User: What is the target, and where is its site?

Reply: It is a DUF3168 domain-containing protein from Microbacterium, possibly just one domain. The site spans two helices and adjoining loops, mixing nonpolar and acidic residues. All structures and binding effects here are computed, not measured.

User: The target sequence is: MSSSVRAQVAAMLAPFVSDEWTVKPHTVKQVDTLARPTLFIEHTGIDPLEVSPFGHVQSTVVVTVLSHLTDYSKAEDALDVPVLELITDLDTDDRLEFRNARKTSVHDTYLGWAIELTVITAKETGDA

The starting nanobody, numbered sequentially, is: QVQLQESGGGLVQPGGSLRLSCAASGFTFSNYPMRWYRQAPGEEREFVAFIGRLGLSTNYADSVKGRFTISRDNGKNTLYLQMNSLKPEDTAVYFCVAVNLRGDRSWGQGTQVTVSS

Computed backbone of the complex, before any changes:
Amino acid sequence: MSSSVRAQVAAMLAPFVSDEWTVKPHTVKQVDTLARPTLFIEHTGIDPLEVSPFGHVQSTVVVTVLSHLTDYSKAEDALDVPVLELITDLDTDDRLEFRNARKTSVHDTYLGWAIELTVITAKETGDA
Amino acid sequence: QVQLQESGGGLVQPGGSLRLSCAASGFTFSNYPMRWYRQAPGEEREFVAFIGRLGLSTNYADSVKGRFTISRDNGKNTLYLQMNSLKPEDTAVYFCVAVNLRGDRSWGQGTQVTVSS
Repeated sequence: MSSSVRAQVAAMLAPFVSDEWTVKPHTVKQVDTLARPTLFIEHTGIDPLEVSPFGHVQSTVVVTVLSHLTDYSKAEDALDVPVLELITDLDTDDRLEFRNARKTSVHDTYLGWAIELTVITAKETGDA
Repeated sequence: QVQLQESGGGLVQPGGSLRLSCAASGFTFSNYPMRWYRQAPGEEREFVAFIGRLGLSTNYADSVKGRFTISRDNGKNTLYLQMNSLKPEDTAVYFCVAVNLRGDRSWGQGTQVTVSS
């Protein structure tokens, strides 16, 4: 069976993310108290490729990177450079395409970045 | 094939300094973030420091923050760890670690750092 797009993206990000960061391949809506910088991965869209006969689709994924620091100045200082470098690192994987990154906050508590990616994935896994 | 070779370890007094090097070959060093880990006798391997592929972002374990500095020279395919204000609890074998795009970790053989009076 295939892994979820969220799990696949988590694996693609792993080389580029500090071992001290937490990766949660699920929606950011379930954020409890954070102890470490944390990435959430959400699968937000599926679109056809230019030519569908190759069995692949284009997925839209949002990676939300949050600082665990609640002081916004410190949170910005902790994330802006690592996030920018992460975006440039994503160019090393042809399966991923950086679209945009937008500053975001969660529960008016945690500041971070929402990074939009497109990902080429298998169109259908079907019953085996 | 990935090859990582650490050097620069040794015996040093508390408060002293050492600079570790890790020579890398067998992969495109400049495309990958790098890490240092350490292992004290009888302990599990412990994260020490992380550096992004361009050297713009770094991250440190709390126990070494402010005392250790990770850096890299992509032109020489070399990773560094500058260790200042060394304490006896820093005594360990230090490893550099590369992670490929599949998530596989390659470890060097390690270099011993011993901090004792």

How does changing the binder's Arg35 to Lys and Leu54 to Asn alter recognition?

Reply: Arg35, in CDR1, salt-bridges the target's Asp19 and hydrogen-bonds to the backbone of Ala14, Pro15 and Val17. Leu54, in CDR2, contacts the target's Glu85. Predicted recognition worsens sharply, with no reliable pose. Lysine keeps the charge but probably cannot reach as many partners, though either replacement could be responsible.

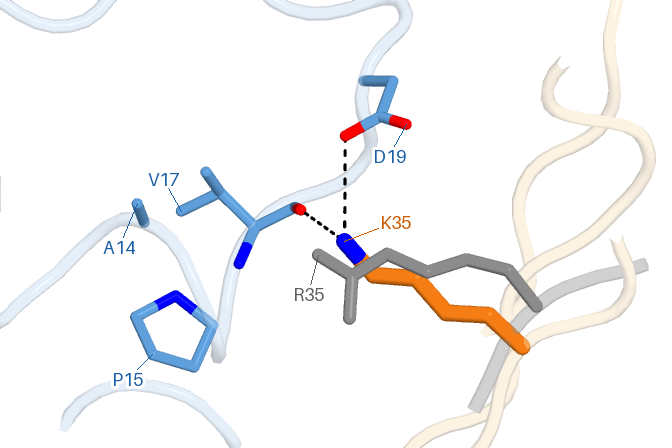
Arg35 to Lys near Ala14, Pro15, Val17 and Asp19, with the old side chain gray, the new orange and target residues blue. These views use one predicted model apiece and draw its polar contacts as dashes; some don't hold up in repeat predictions, and the text doesn't count them.

User: Gly52 to Asn: good idea or bad?

Reply: This CDR2 glycine grazes the target's Glu85. Bad idea: predicted affinity plummets and the placement becomes uncertain. There may be no room for a side chain.

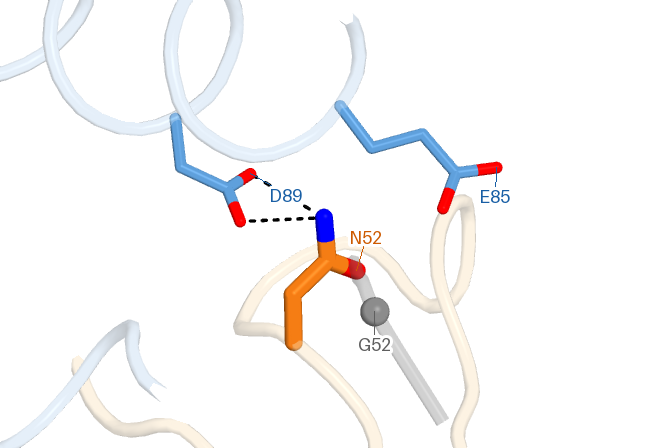
Gly52 to Asn near the target's Glu85 and Asp89.

User: Would Gly52 to Leu with Ser57 to Ile be a gain or a loss?

Reply: Ser57, also in CDR2, touches the target's Pro82 and hydrogen-bonds to Glu85, which Gly52 skims. A large predicted loss, without a dependable complex. Crowding at 52 or losing serine's hydroxyl could explain it.

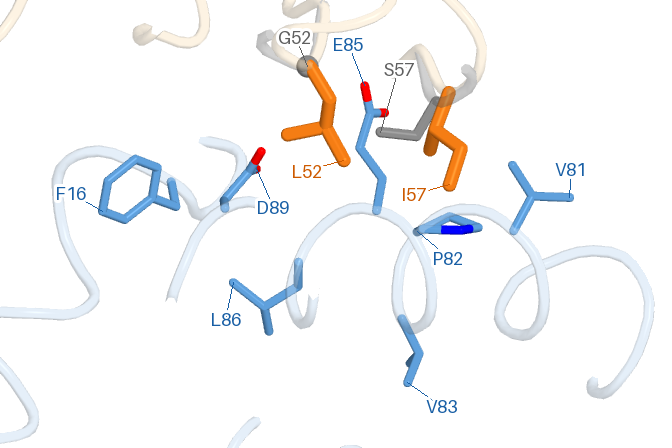
Gly52 to Leu and Ser57 to Ile, overlaid on the earlier pose, near the target's Pro82 and Glu85.

User: With Arg35 to Lys and Asn59 to Phe, is the complex more or less stable?

Reply: Arg35 holds the target's Asp19 and nearby backbone; CDR2's Asn59 hydrogen-bonds to Ser18. Much less stable in the model, with no settled pose. Lys35 is again suspect, but phenylalanine also cannot supply asparagine's hydrogen bond.

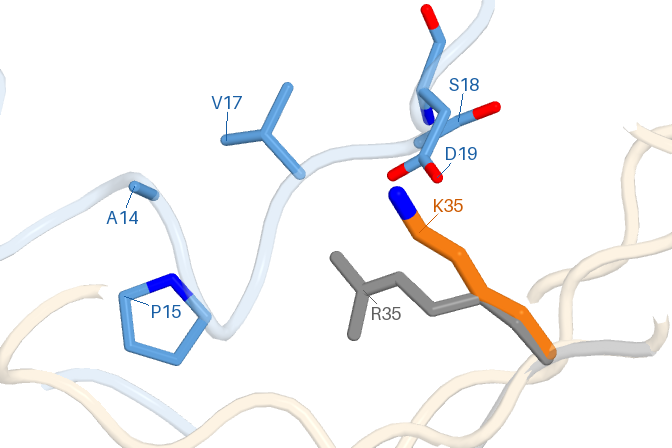
Arg35 to Lys, overlaid on the earlier pose, near the target's Pro15, Val17 and Asp19.

User: Does Arg53 to Val render the binder less effective?

Reply: Arg53, in CDR2, salt-bridges the target's Asp89, hydrogen-bonds to Glu85 and Thr88, and touches Thr92. Yes, far less effective by prediction, and no clear pose emerges. Short, branched valine may fit poorly against this helix.

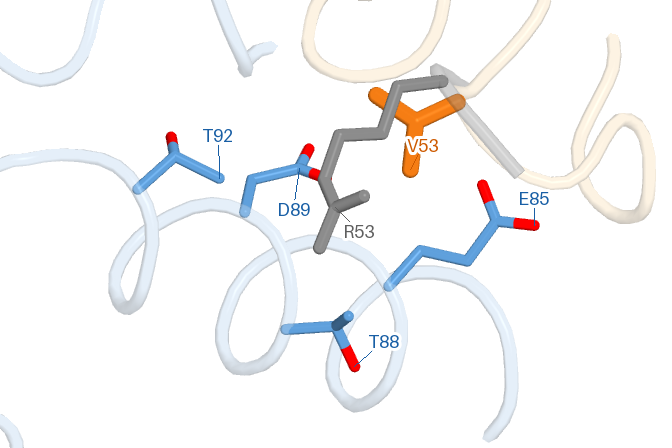
Arg53 to Val near the target's Glu85, Thr88, Asp89 and Thr92.

User: How does Ser57 to Arg affect recognition?

Reply: Ser57 meets the target's Pro82 and Glu85. Computed recognition worsens greatly, leaving no trustworthy pose. Despite the acid nearby, a long, charged chain may not suit this partly nonpolar spot.

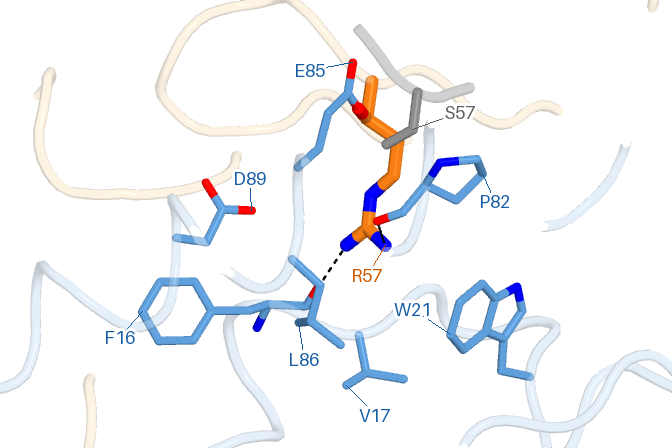
Ser57 to Arg near the target's Trp21, Pro82 and Glu85.

User: Is Arg35 to Leu with Leu56 to Ser a good idea?

Reply: Arg35 pairs with the target's Asp19, while CDR2's Leu56 lies against Glu85. A bad one: modelled binding collapses, with no convincing placement. Leucine cannot make arginine's polar bonds, though Ser56 may contribute.

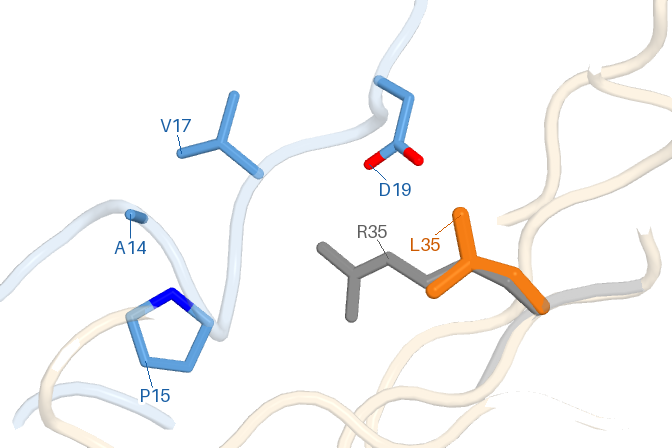
Arg35 to Leu, overlaid on the earlier pose, near the target's Pro15, Val17 and Asp19.

User: Arg35 to Trp plus Leu101 to Tyr: gain or loss?

Reply: Arg35 grips the target's Asp19 loop, and CDR3's Leu101 rests on Phe16. A heavy predicted loss, with the pose unresolved. Bulky, uncharged tryptophan is a plausible cause, but the replacements cannot be separated.

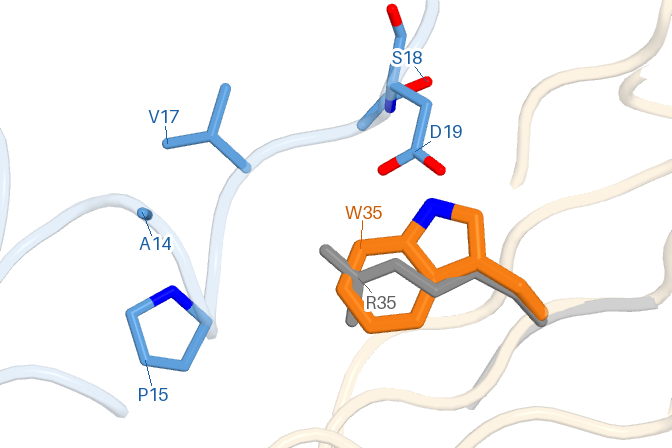
Arg35 to Trp, overlaid on the earlier pose, near the target's Pro15, Val17 and Asp19.

User: Would Asn31 to Ile and Arg53 to Pro make the complex more or less stable?

Reply: CDR1's Asn31 brushes the target's Phe16 and Thr92; Arg53 bonds to Glu85, Thr88 and Asp89. Far less stable, as computed, with no credible pose. Proline lacks a backbone NH and may distort CDR2, though Ile31 is not cleared.

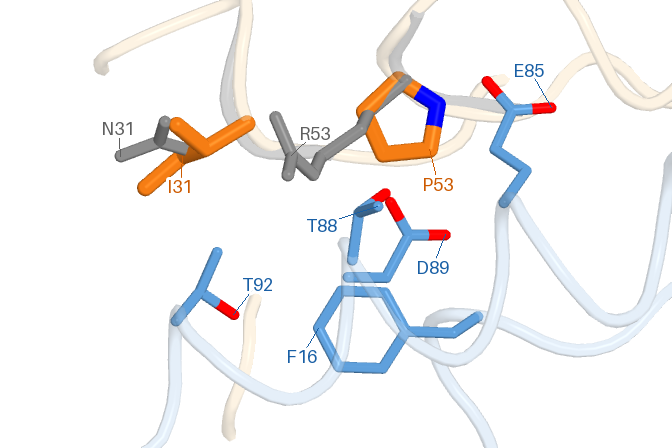
Asn31 to Ile and Arg53 to Pro, overlaid on the earlier pose, near the target's Phe16, Glu85 and Thr92.

User: Do Ser57 to Tyr and Leu101 to Lys make the binder less effective?

Reply: Ser57 contacts the target's Pro82 and Glu85, and Leu101 its Phe16. No, it is predicted to be far more effective, and this mutant becomes the incumbent, the design to beat. Tyr57 stays on Pro82 and hydrogen-bonds to Trp21. Lys101 keeps Phe16, reaches Asp93, and hydrogen-bonds to Thr92 and Met12's backbone. Some CDR2 contacts with Glu85 go, but the wider reach probably outweighs them. Neither replacement can take sole credit.

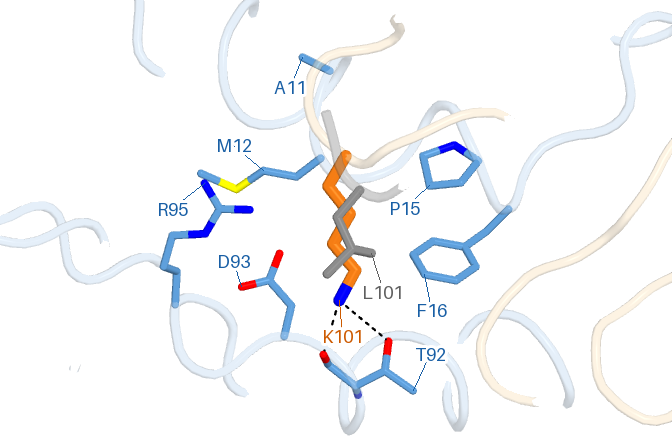
Leu101 to Lys near the target's Met12, Phe16, Thr92 and Asp93.

User: What do Arg53 to Leu and Asn100 to Ser do to recognition?

Reply: Arg53 still bonds to the target's Thr88 and Asp89; CDR3's Asn100 grazes Ala11 and Pro15. Predicted recognition improves, and both replacements carry forward. Leu53 gives up the salt bridge but packs against Asp89 and Thr92, with backbone hydrogen bonds to Glu85 and Asp89. Ser100 only skims Pro15. The binder's Gly55 and Leu56 regain Glu85 contacts, while Tyr57 loses its Trp21 bond. CDR2 may sit better on the helix, though neither replacement is isolated.

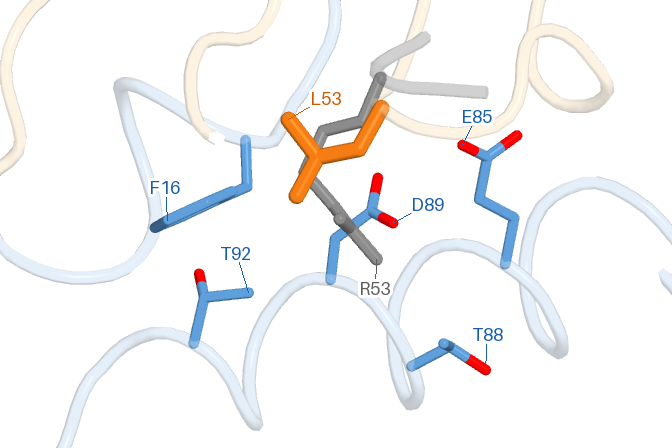
Arg53 to Leu near the target's Glu85, Asp89 and Thr92.

User: Leu54 to Tyr with Tyr57 to Asn: good or bad?

Reply: Leu54 lies on the target's Glu85 and Thr88; Tyr57 spans Val17, Ser18, Trp21, Pro82 and Glu85. Bad: expected affinity falls far below the incumbent's. Tyr54 adds contact with Asp89, but Asn57 keeps only Pro82 and Glu85. Losing the ring's bridge from helix to loop may be the cost.

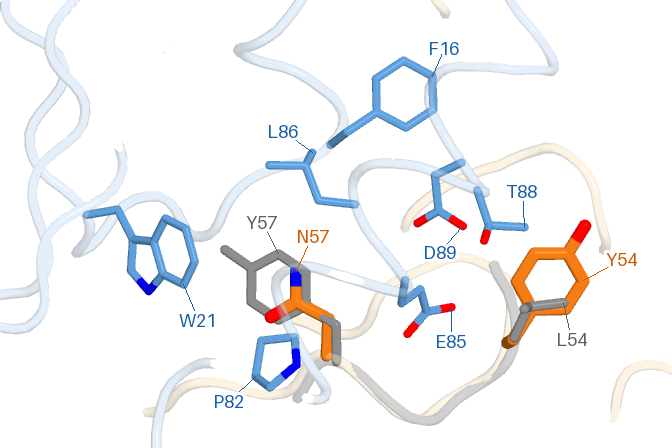
Leu54 to Tyr and Tyr57 to Asn near the target's Trp21, Pro82, Glu85 and Thr88.

User: Are Leu53 to Gly and Leu56 to Gln a gain or a loss?

Reply: Leu53 covers the target's Asp89 and Thr92, and Leu56 contacts Glu85. A large modelled loss. Gln56 preserves its contacts, but Gly53 hardly reaches the helix, and the binder's Leu54 loses its Glu85 bond. That suggests lost packing and a looser loop.

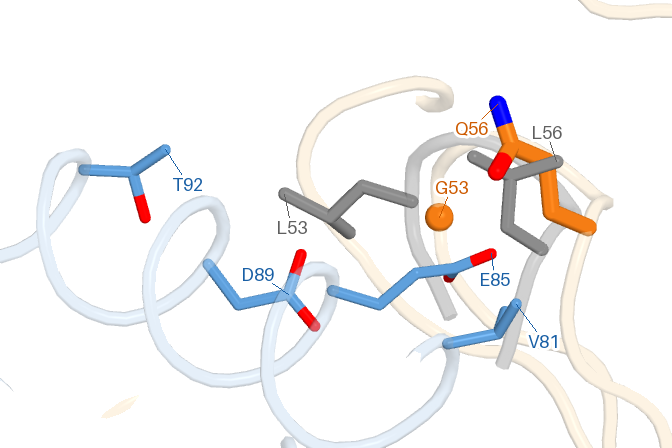
Leu53 to Gly and Leu56 to Gln near the target's Glu85, Asp89 and Thr92.

User: Does Arg35 to Tyr leave the complex more or less stable?

Reply: Arg35 bonds to the target's Asp19 and the backbone of Pro15 and Val17. Much less stable by prediction, with no reliable pose. This lone replacement suggests that arginine's charge and multiple hydrogen-bond donors are needed together.

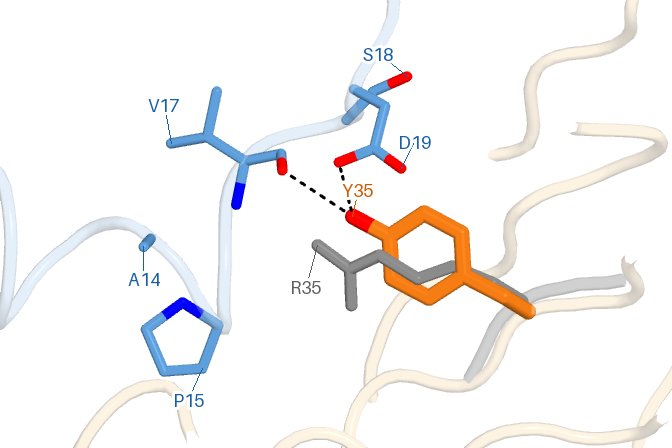
Arg35 to Tyr near the target's Pro15, Val17 and Asp19.

User: Is the binder less effective with Gly55 to Asp?

Reply: Gly55, in CDR2, hydrogen-bonds through its backbone to the target's Glu85. Yes, far less effective in the model. That bond disappears, as does the binder's Leu56 packing there. Aspartate probably repels Glu85 or strains the turn.

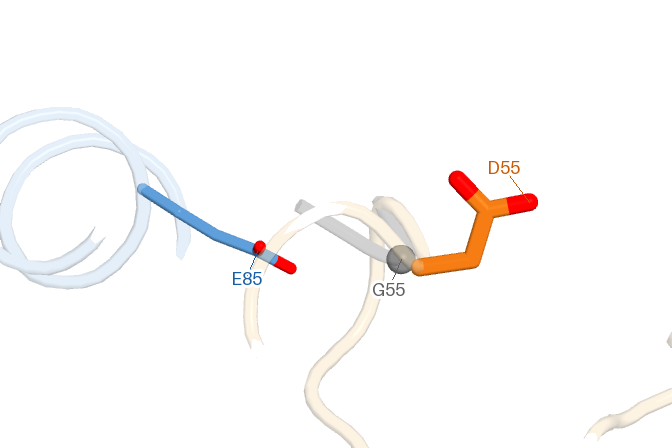
Gly55 to Asp near the target's Glu85.

User: How do Leu53 to Met and Leu54 to Tyr alter recognition?

Reply: These leucines cover the target's Glu85, Thr88, Asp89 and Thr92. Predicted recognition worsens greatly. Met53 adds contact with Phe16 and Tyr54 with Asp89, but the binder's Gly55 loses its Glu85 bond, and Tyr57 trades its Val17 contact and Ser18 bond for a bond to Trp21. The larger residues may displace CDR2. Tyr54 appears in both this mutant and the Asn57 one, but never alone.

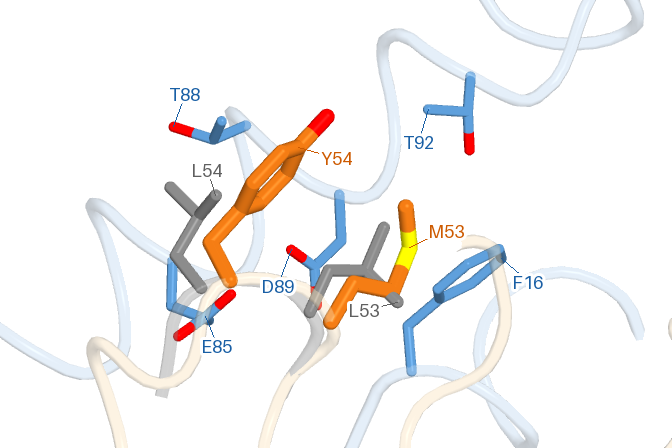
Leu53 to Met and Leu54 to Tyr near the target's Phe16, Glu85, Thr88 and Asp89.

User: Gly103 to Asn: good idea or bad?

Reply: This CDR3 glycine just grazes the target's Pro15. Good idea: predicted affinity rises, giving a new incumbent. Asn103 packs against Pro15, probably filling spare space, although the binder's Arg35 loses some packing on Asp19.

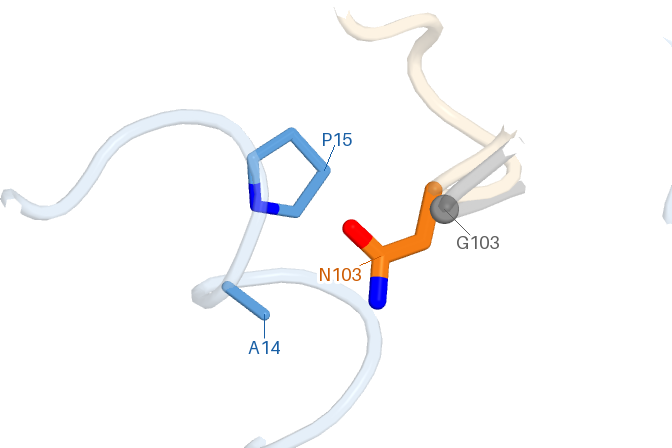
Gly103 to Asn near the target's Ala14 and Pro15.

User: Which design is best overall?

Reply: That mutant, carrying Leu53, Tyr57, Ser100, Lys101 and Asn103. It is predicted to bind far better than the start, with a confidently modelled interface.

Its sequence is: QVQLQESGGGLVQPGGSLRLSCAASGFTFSNYPMRWYRQAPGEEREFVAFIGLLGLYTNYADSVKGRFTISRDNGKNTLYLQMNSLKPEDTAVYFCVAVSKRNDRSWGQGTQVTVSS

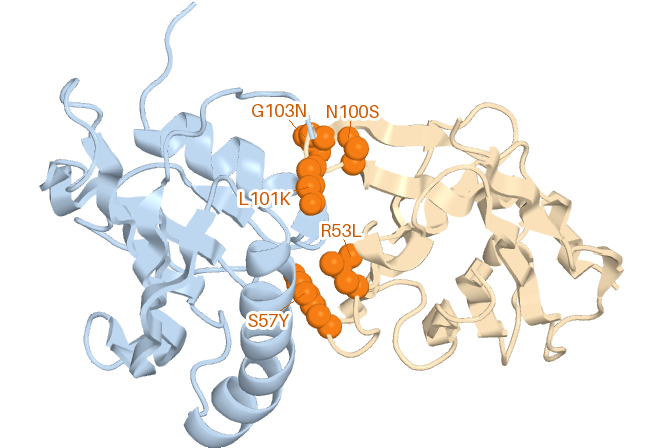
The final complex, with the target pale blue, the binder pale orange and changed side chains as orange spheres.

User: What does this target want from a binder?

Reply: The predictions favor arginine at binder position 35, engaging the target's Asp19 and neighbouring backbone. The binder's Tyr37, Phe47, Phe50, Asn59 and Arg105 support that same stretch, though their individual roles are untested.

Along the Glu85 helix, they favor CDR2 backbone hydrogen bonds, with glycines at 52 and 55 and leucines at 53 and 54. Tyrosine at 57 links that helix to the Ser18 loop. In CDR3, they favor lysine at 101, reaching the target's Thr92, Asp93 and Arg95, and asparagine at 103 against Pro15. Support for Leu53, Tyr57 and Lys101 comes from paired replacements.

They argue against replacing Arg35, adding a side chain at 52, putting valine at 53, an acid at 55 or arginine at 57, and, less certainly, tyrosine at 54. Even on this acidic surface, fit appears to matter more than extra positive charge.